Minibinder variants against a Gfo/Idh/MocA family oxidoreductase

The target is a Gfo/Idh/MocA family oxidoreductase from Paenibacillus hemerocallicola.

Target sequence: MPVSSHNGSGRKLWVLGSIRMGKWRIAAVGTGNIFRGIHLPAWLANPEAEIVAVCDAYRAGAQKIADEHGIKDVYEDYRKVIARDDIDVINICTPNLYHSEVAIAALKAGKHVF

Starting binder sequence: MLRVEKLDLPDGRIAFLVYNSNGSYIAIVTFDPNGKPEDIDEAGRDLSEEEYEEILRKAREALQ

Structure prediction before any mutation:
Amino acid sequence: MPVSSHNGSGRKLWVLGSIRMGKWRIAAVGTGNIFRGIHLPAWLANPEAEIVAVCDAYRAGAQKIADEHGIKDVYEDYRKVIARDDIDVINICTPNLYHSEVAIAALKAGKHVF
Amino acid sequence: MLRVEKLDLPDGRIAFLVYNSNGSYIAIVTFDPNGKPEDIDEAGRDLSEEEYEEILRKAREALQ
């Protein structure tokens, strides 16, 4: 489940429920236990979204997820992910120390954050 | 109790960083250029419905 708002209300529905030609293109920043157990299954179950990149300072963990799910692009540096024009949404599952930094950078680049 | 910090975005959106009474960052609320709420990103934990509503109320108040 990529965020509780997908399940319980229309709080975010109008943003991601807007008409879109093609799928929402998602990049994950942070691929630890919360991402693997909660966010990843929810994104995989969403037919309107596709995870196109994964990012973690612990590259080996991100690479394993990418290999398991056919995700082509793996990064260590979230700034390189945010620099991609073809990514619409940044899913943030980093430790709280870095969460706001990633979120601010993504928002400034015109991305949506989860 | 909650504290918000306003962030004007280059694309005309406005975001509010939300901190709890302990000073911990707990969420970002983003509004589109027309002032409609676009997104709430929880900083690594689920918010209760009460917390969610309080965050929105505080952010809307600060938007005015």
């Amino acid at each position: 489940m990529p965020v509780s708002s997908h399940n319980g209300s229309g709080r975010k529905l109008w943003v991601l429920g807007s008409i879109r030609m093609g799928k929402w293109r998602i990049a994950a920043v942070g691929t630890g236990n919360i991402f693997r157990g909660i966010h990843l299954p929810a994104w995989l179950a969403n037919p309107e979204a596709e995870i196109v990149a994964v990012c973690d300072a612990y590259r080996a963990g991100a690479q394993k997820i990418a290999d398991e799910h056919g995700i082509k692009d793996v990064y260590e540096d979230y700034r390189k992910v945010i620099a991609r024009d073809d990514i619409d949404v940044i899913n943030i599952c980093t430790p709280n120390l870095y969460h706001s930094e990633v979120a601010i950078a993504a928002l400034k680049a015109g991305k949506h954050v989860f | 109790m909650l504290r918000v910090e306003k962030l004007d975005l280059p694309d005309g959106r406005i975001a509010f960083l939300v901190y709890n009474s302990n000073g911990s960052y707990i969420a970002i609320v983003t509004f589109d250029p027309n002032g409609k709420p676009e997104d709430i990103d929880e900083a690594g934990r689920d918010l209760s419905e009460e917390e969610y509503e309080e965050i929105l109320r505080k952010a809307r108040e600060a938007l005015q």

The structures and binding outcomes described here are all predictions, with no laboratory measurements behind them.

1. The binder is altered by valine in place of Pro10 and aspartate in place of Glu42. Its predicted grip is thereby loosened. In the starting design, loop residue Pro10 rests against target Lys108, while Glu42, on the fourth strand, only grazes target His99. The variant cannot be placed reliably on the target, so the cause is uncertain, and the starting design is kept.

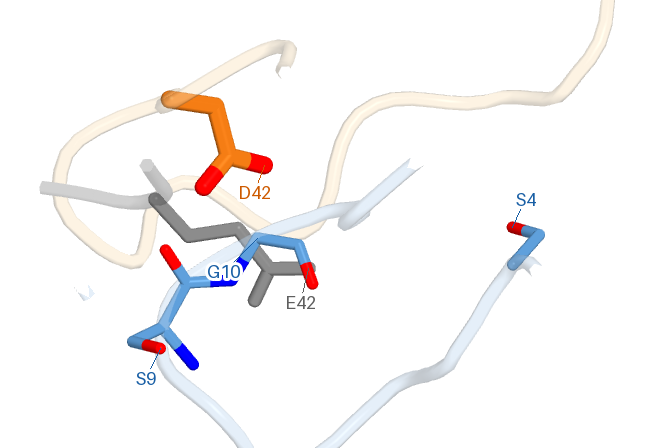
Aspartate in place of binder Glu42, with the old side chain in gray, the new one in orange and target Ser4, Ser9 and Gly10 in blue. Only one of the repeated predictions is pictured each time, with dashes for its possible hydrogen bonds; the text follows the consensus of the predictions, so the two can differ.

2. The variant with phenylalanine in place of Leu9, tyrosine in place of Leu17, proline in place of Glu38 and histidine in place of Tyr52 is predicted to bind less avidly than the starting design. The two leucines cover Ile104, Leu107 and Lys108 on a target helix, Glu38 meets target Val15 and His112, and Tyr52 meets target Arg11. No dependable complex emerges; aromatic rings may crowd the helix, or proline may distort the fourth strand.

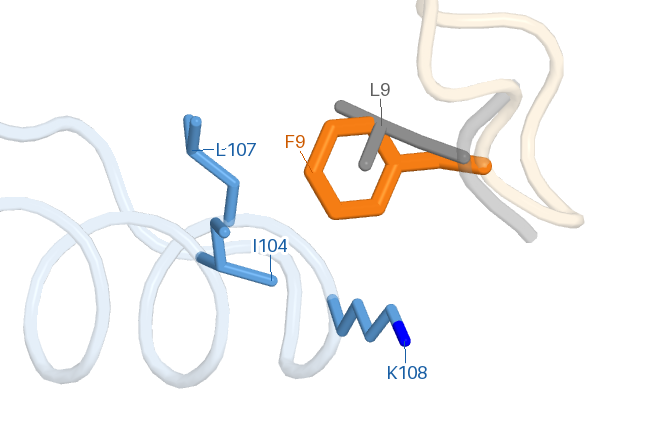
Phenylalanine in place of binder Leu9, overlaid on the earlier pose beside target Ile104, Leu107 and Lys108.

3. For this binder, isoleucine in place of Asp41 with glutamine in place of Arg45 is predicted to help binding. Position 41, on the fourth strand, gives up a hydrogen bond to target His99 but stays against target Val113, where a compact, branched hydrocarbon plausibly fits better than a charge. Loop position 45 has no lasting contact either way. The binder shifts, bringing Thr30 onto target Leu107 and taking Glu38 off target Val15. Both mutations are carried forward.

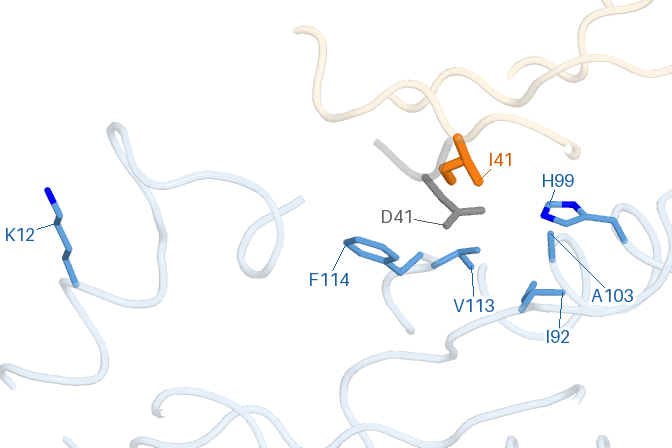
Isoleucine in place of binder Asp41, with target Lys12, Ile92, His99, Ala103, Val113 and Phe114.

4. The binder receives serine in place of Leu9 and aspartate in place of Glu42. Its modelled grip is greatly loosened. Leu9, on the first strand, lies against target Leu107 and Lys108, and a small polar serine probably cannot replace that nonpolar cover. The variant has no trustworthy pose, however, and the aspartate may share the blame.

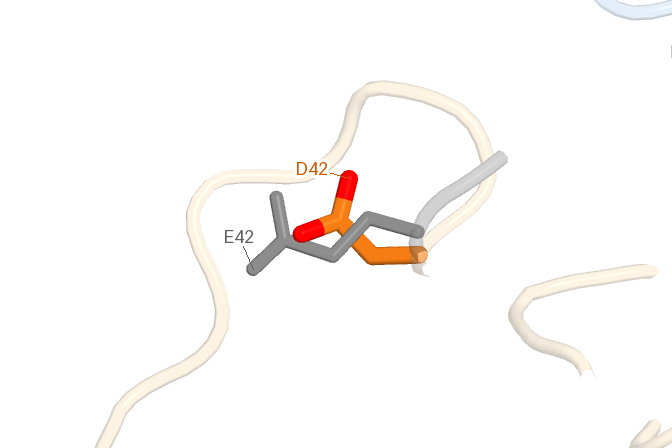
Aspartate in place of binder Glu42, overlaid on the earlier pose, with no target residue near enough to draw.

5. The variant with alanine in place of Leu17 and aspartate in place of Glu38 is expected to bind less avidly than the best design so far. Both shorter side chains fall out of reach: position 17, on the second strand, leaves target Ile104, and position 38 loses its faint touch on target His112. As the binder shifts, Ile28 gains target Ala103 and Ile41 gains target Leu107, while Leu7 leaves target Lys108. The gains apparently do not make up for the losses.

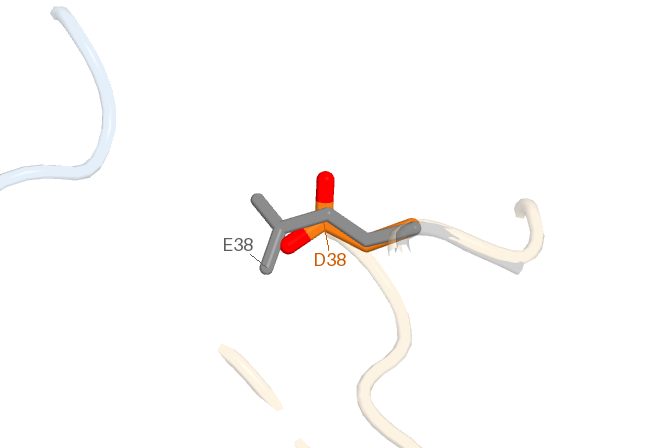
Aspartate in place of binder Glu38, with the old binder overlaid on the new pose and no target residue near enough to draw.

6. Lysine in place of both Pro10 and Arg13 is expected to hinder binding. Lys10 only brushes target Lys108 and Ala109, replacing proline's packing with a positive charge near another. Lys13, on the second strand, loses arginine's hydrogen bond to the backbone of target Lys111, perhaps because it is shorter and has fewer donor groups.

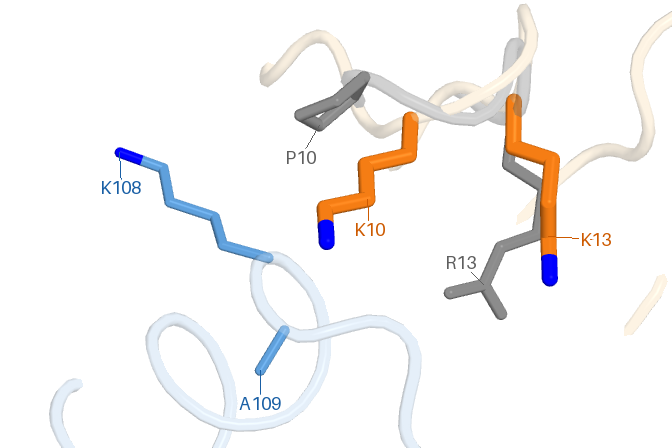
Lysines in place of binder Arg13 and Pro10, with the old binder overlaid on the new pose beside target Lys108 and Ala109.

7. The binder is altered by lysine in place of Thr30 and phenylalanine in place of Ala43. Its predicted hold becomes far weaker. Thr30, on the third strand, sits against target Leu107, and loop residue Ala43 skims target Asn96 and His99. A charge beside leucine or a rigid ring in the loop could be responsible, but there is no reliable structure to check.

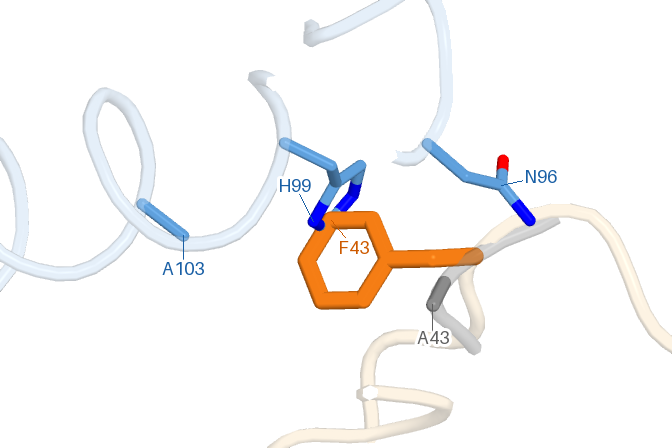
Phenylalanine in place of binder Ala43, overlaid on the earlier pose beside target Asn96, His99 and Ala103.

8. The variant with methionine in place of Arg13 and proline in place of Ala43 is predicted to bind less tightly than the best design so far. In a shifted pose, Pro43 settles against target Asn96 and His99, and Ile41 reaches target Leu107. Methionine's side chain cannot donate the hydrogen bond to the backbone of target Lys111, a loss that may outweigh the added packing.

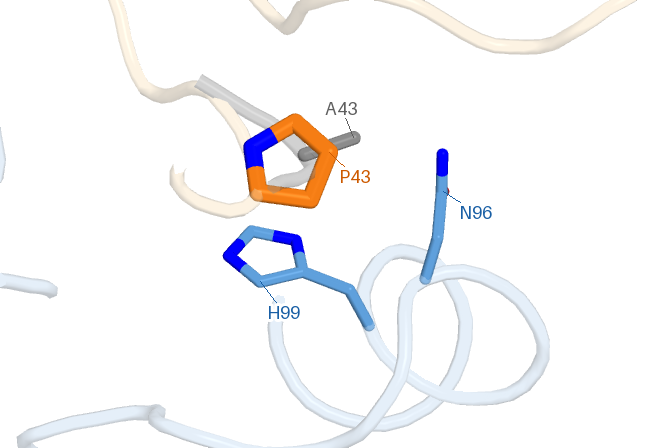
Proline in place of binder Ala43, with the old binder overlaid on the new pose beside target Asn96 and His99.

9. For this binder, tryptophan in place of Leu7 with tyrosine in place of Ile41 is computed to hinder binding severely. Leu7, on the first strand, contacts target Ile104 and Lys108, and Ile41 contacts target Val113. Large rings may not fit where these aliphatic side chains do, though the variant's placement is too uncertain to tell.

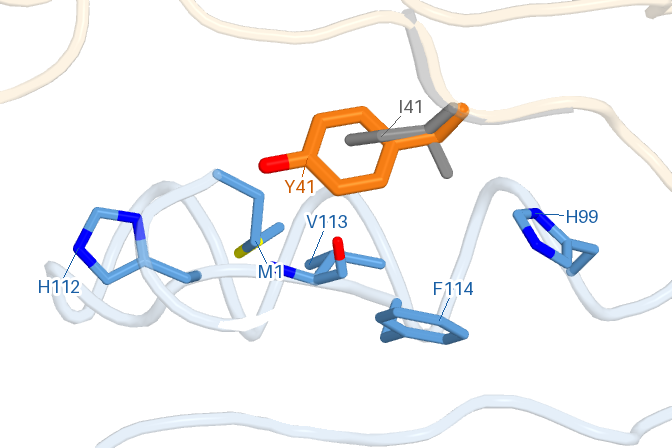
Tyrosine in place of binder Ile41, overlaid on the earlier pose beside target Met1, His99, His112, Val113 and Phe114.

10. The binder takes glycine in place of both Asp11 and Glu38, methionine in place of Ile41 and alanine in place of Gly44. Its predicted grip is much looser. Asp11, Glu38 and Gly44 only graze target Gly110, His112 and Asn96, respectively, whereas Ile41 sits against target Val113. No convincing complex forms, possibly because glycine and unbranched methionine make the fourth strand too flexible.

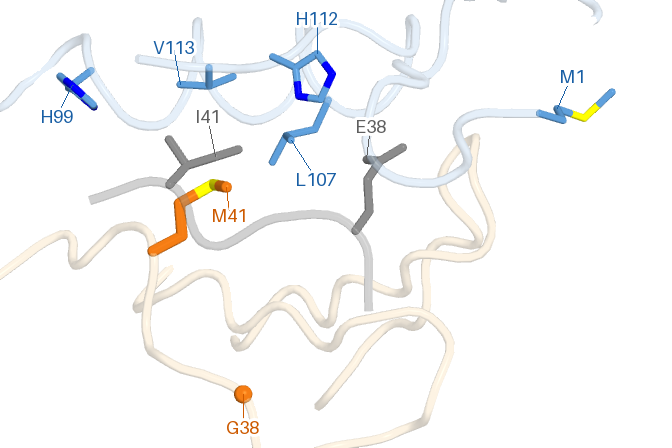
Methionine in place of binder Ile41 and glycine in place of Glu38, with target Met1, His99, Leu107, His112 and Val113.

11. The variant with glutamine in place of Leu9 and leucine in place of Gly44 is expected to bind far less avidly than the best design so far. Its position on the target is unresolved. As in variant 4, a polar residue replaces the leucine covering target Leu107 and Lys108, which suggests this spot needs a nonpolar partner. New bulk near target Asn96 may also contribute.

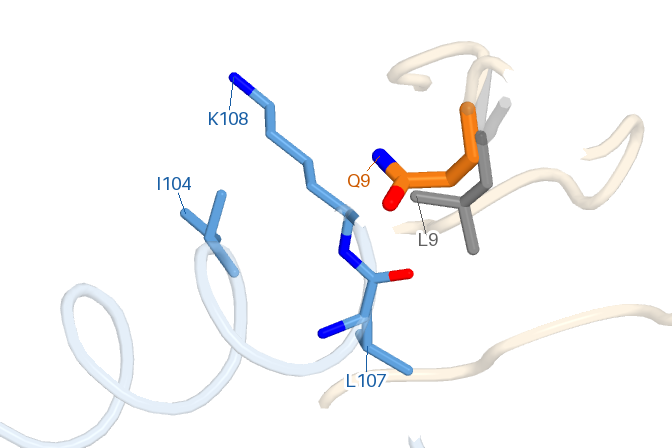
Glutamine in place of binder Leu9, overlaid on the earlier pose beside target Ile104, Leu107 and Lys108.

12. Tyrosine in place of Thr30 with histidine in place of Gly44 is predicted to hinder binding greatly. Rings replace two small residues, one against target Leu107 and the other just reaching target Asn96. Crowding is plausible, as is the loss of glycine's backbone freedom in the loop, but the new contacts cannot be established.

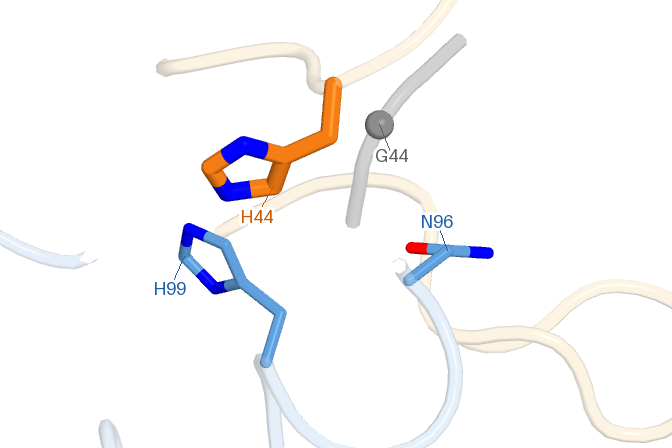
Histidine in place of binder Gly44, with target Asn96 and His99.

13. The binder is altered by glycine in place of Leu7, isoleucine in place of Tyr25, aspartate in place of Glu38 and threonine in place of Ile41. Its computed grip is sharply loosened. The mutations remove nonpolar surface facing target Ile104, Lys108 and Val113, along with the loop tyrosine that lies on target His99 and Ser100 and hydrogen-bonds to the former. With no settled pose, these losses cannot be told apart.

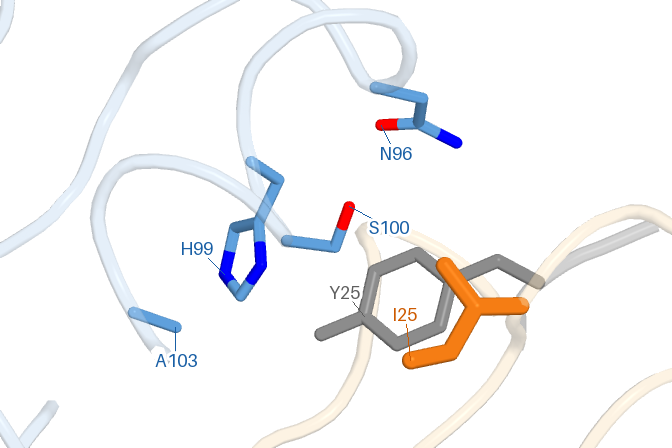
Isoleucine in place of binder Tyr25, overlaid on the earlier pose beside target Asn96, His99, Ser100 and Ala103.

14. The variant with valine in place of Leu9 and histidine in place of Asp39 is predicted to bind less avidly than the best design so far. Whereas Asp39 hardly reaches target Val113, His39 hydrogen-bonds to its backbone and contacts target Lys12 and Phe114. Val9 keeps target Leu107 but loses Lys108, and in the shifted pose binder Leu7 also leaves that lysine and meets Leu107. The reduced cover on the lysine may cost more than histidine adds.

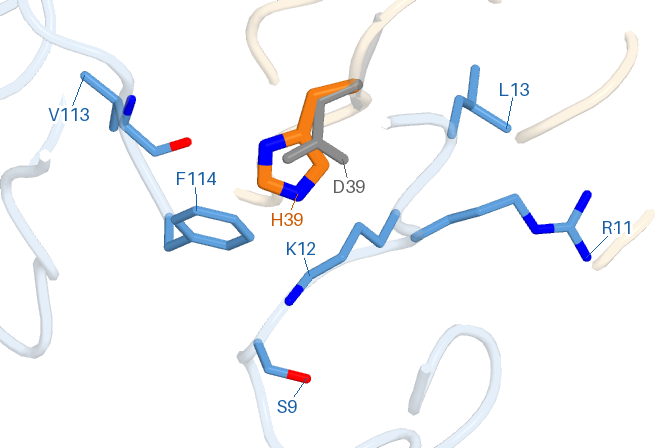
Histidine in place of binder Asp39, with the old binder overlaid on the new pose beside target Ser9, Arg11, Lys12, Leu13, Val113 and Phe114.

15. For this binder, methionine in place of both Tyr25 and Ala43 is expected to help binding. Met25 keeps target Ser100 but gives up His99, hydrogen bond included, while Met43 lies against both, well beyond alanine's light touch. Flexible nonpolar chains may follow this end of the target helix more closely. The binder also shifts, so that Ile41 gains target Leu107 and Leu7 leaves target Ile104. Both methionines are carried forward.

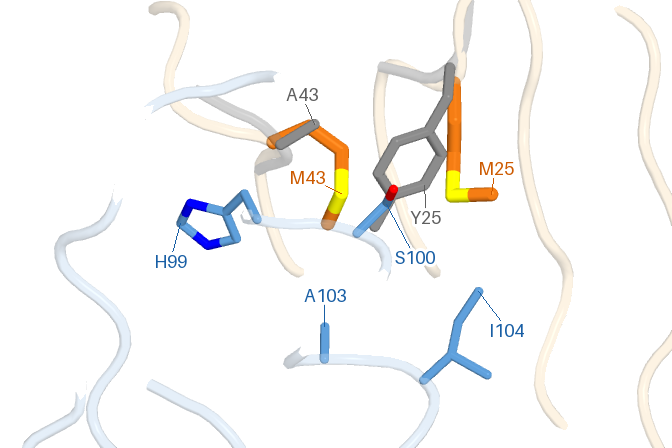
Methionines in place of binder Tyr25 and Ala43, with the old binder overlaid on the new pose beside target His99, Ser100, Ala103 and Ile104.

16. The binder receives histidine in place of Met43 and aspartate in place of Glu49. Its predicted hold is greatly weakened. His43 retains target His99 and Ser100, and adds packing against target Asn96 and a hydrogen bond to its backbone. Asp49, in the binder's helix, keeps the salt bridge to target Arg11. The backbone of binder Glu42 loses a hydrogen bond to target His99, but otherwise the contacts do little to explain so large a drop.

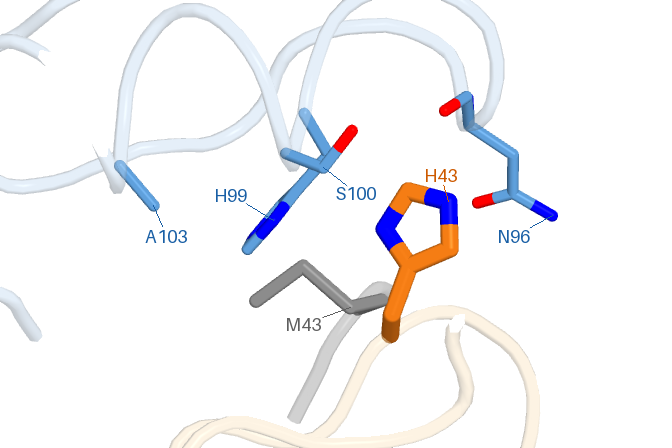
Histidine in place of binder Met43, with target Asn96, His99, Ser100 and Ala103.

17. The variant with valine in place of Glu38, phenylalanine in place of Ile41, glutamine in place of Met43 and aspartate in place of Glu49 is expected to bind far less avidly than the best design so far. Phe41 spreads over target Ile92, His99, Ala103, Val113 and Phe114, Gln43 bonds to the backbone of target Asn96, and Ile40 gains target Trp14. Yet the shifted binder loses target Leu107 at positions 30 and 41, target Ser100 at position 43, and its backbone hydrogen bonds to target Trp14 and His99. Position 49 trades the salt bridge with target Arg11 for a hydrogen bond to target His6. The new contacts seem poor substitutes for the old.

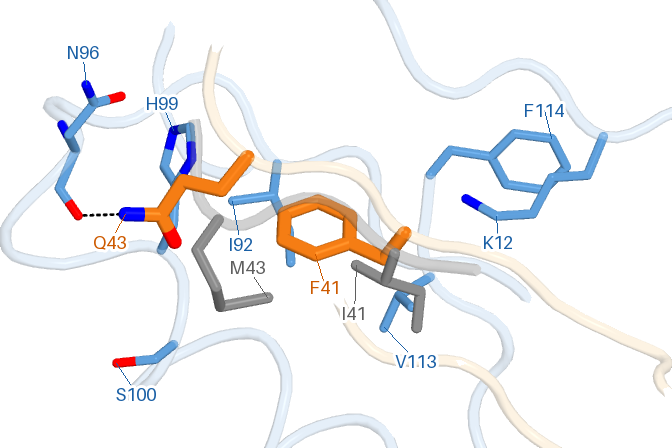
Phenylalanine in place of binder Ile41 and glutamine in place of Met43, with target Lys12, Ile92, Asn96, His99, Ser100, Val113 and Phe114.

18. Aspartate in place of Asn20, serine in place of Asp39 and proline in place of both Glu42 and Asp46 are together predicted to help binding. Ser39 rests against target Trp14, which aspartate only skimmed, while Pro42 gives up the backbone hydrogen bond to target His99. Loop positions 20 and 46 have no lasting target contact before or after. A small neutral residue may suit the tryptophan, and the prolines may stiffen the binder, but no single mutation can be credited. All four are kept.

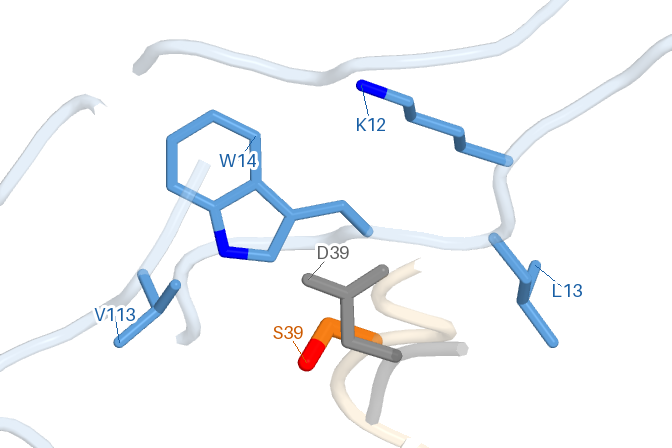
Serine in place of binder Asp39, with target Lys12, Leu13, Trp14 and Val113.

Variant 18, which inherits the mutations of variants 3 and 15, is the best overall and is predicted to bind far better than the starting design.

Final binder sequence: MLRVEKLDLPDGRIAFLVYDSNGSMIAIVTFDPNGKPESIIPMGQPLSEEEYEEILRKAREALQ

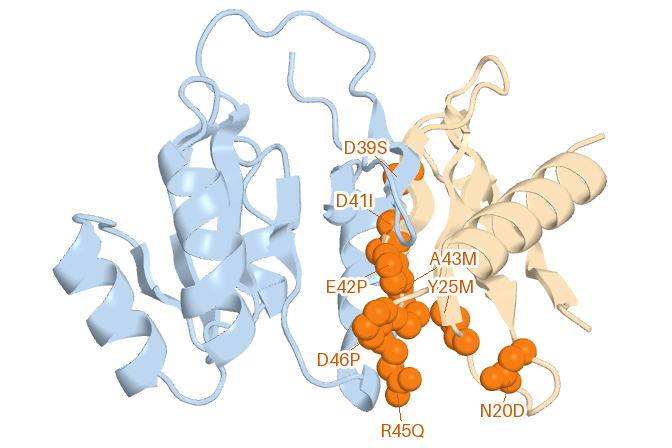
The final complex, with the target in pale blue, the binder in pale orange and side chains that differ from the start as orange spheres.

The predictions favor a binder that lays medium-sized nonpolar side chains along the target helix from His99 to Lys108. Binder Leu7, Leu9 and Pro10 cover target Lys108, Leu17 covers target Ile104, and Leu9, Ile28, Thr30 and Ile41 gather around target Leu107. Ile41 also reaches target Val113, and the methionines at positions 25 and 43 together cover target His99 and Ser100. At the edges, the favored design has Arg13 bonding to the backbone of target Leu107 and Lys111, Glu38 bonding to target His112, and both Glu38 and a small, neutral Ser39 against target Trp14.

Because the mutations come in groups, what to avoid is an inference. The predictions disfavor variants with shorter or polar replacements for binder leucines 7, 9 and 17, aromatic rings at those positions or at 30, 41 and 43, or the loss of Arg13. Extra contacts elsewhere do not appear to pay when they pull the binder off target Leu107 or Lys108.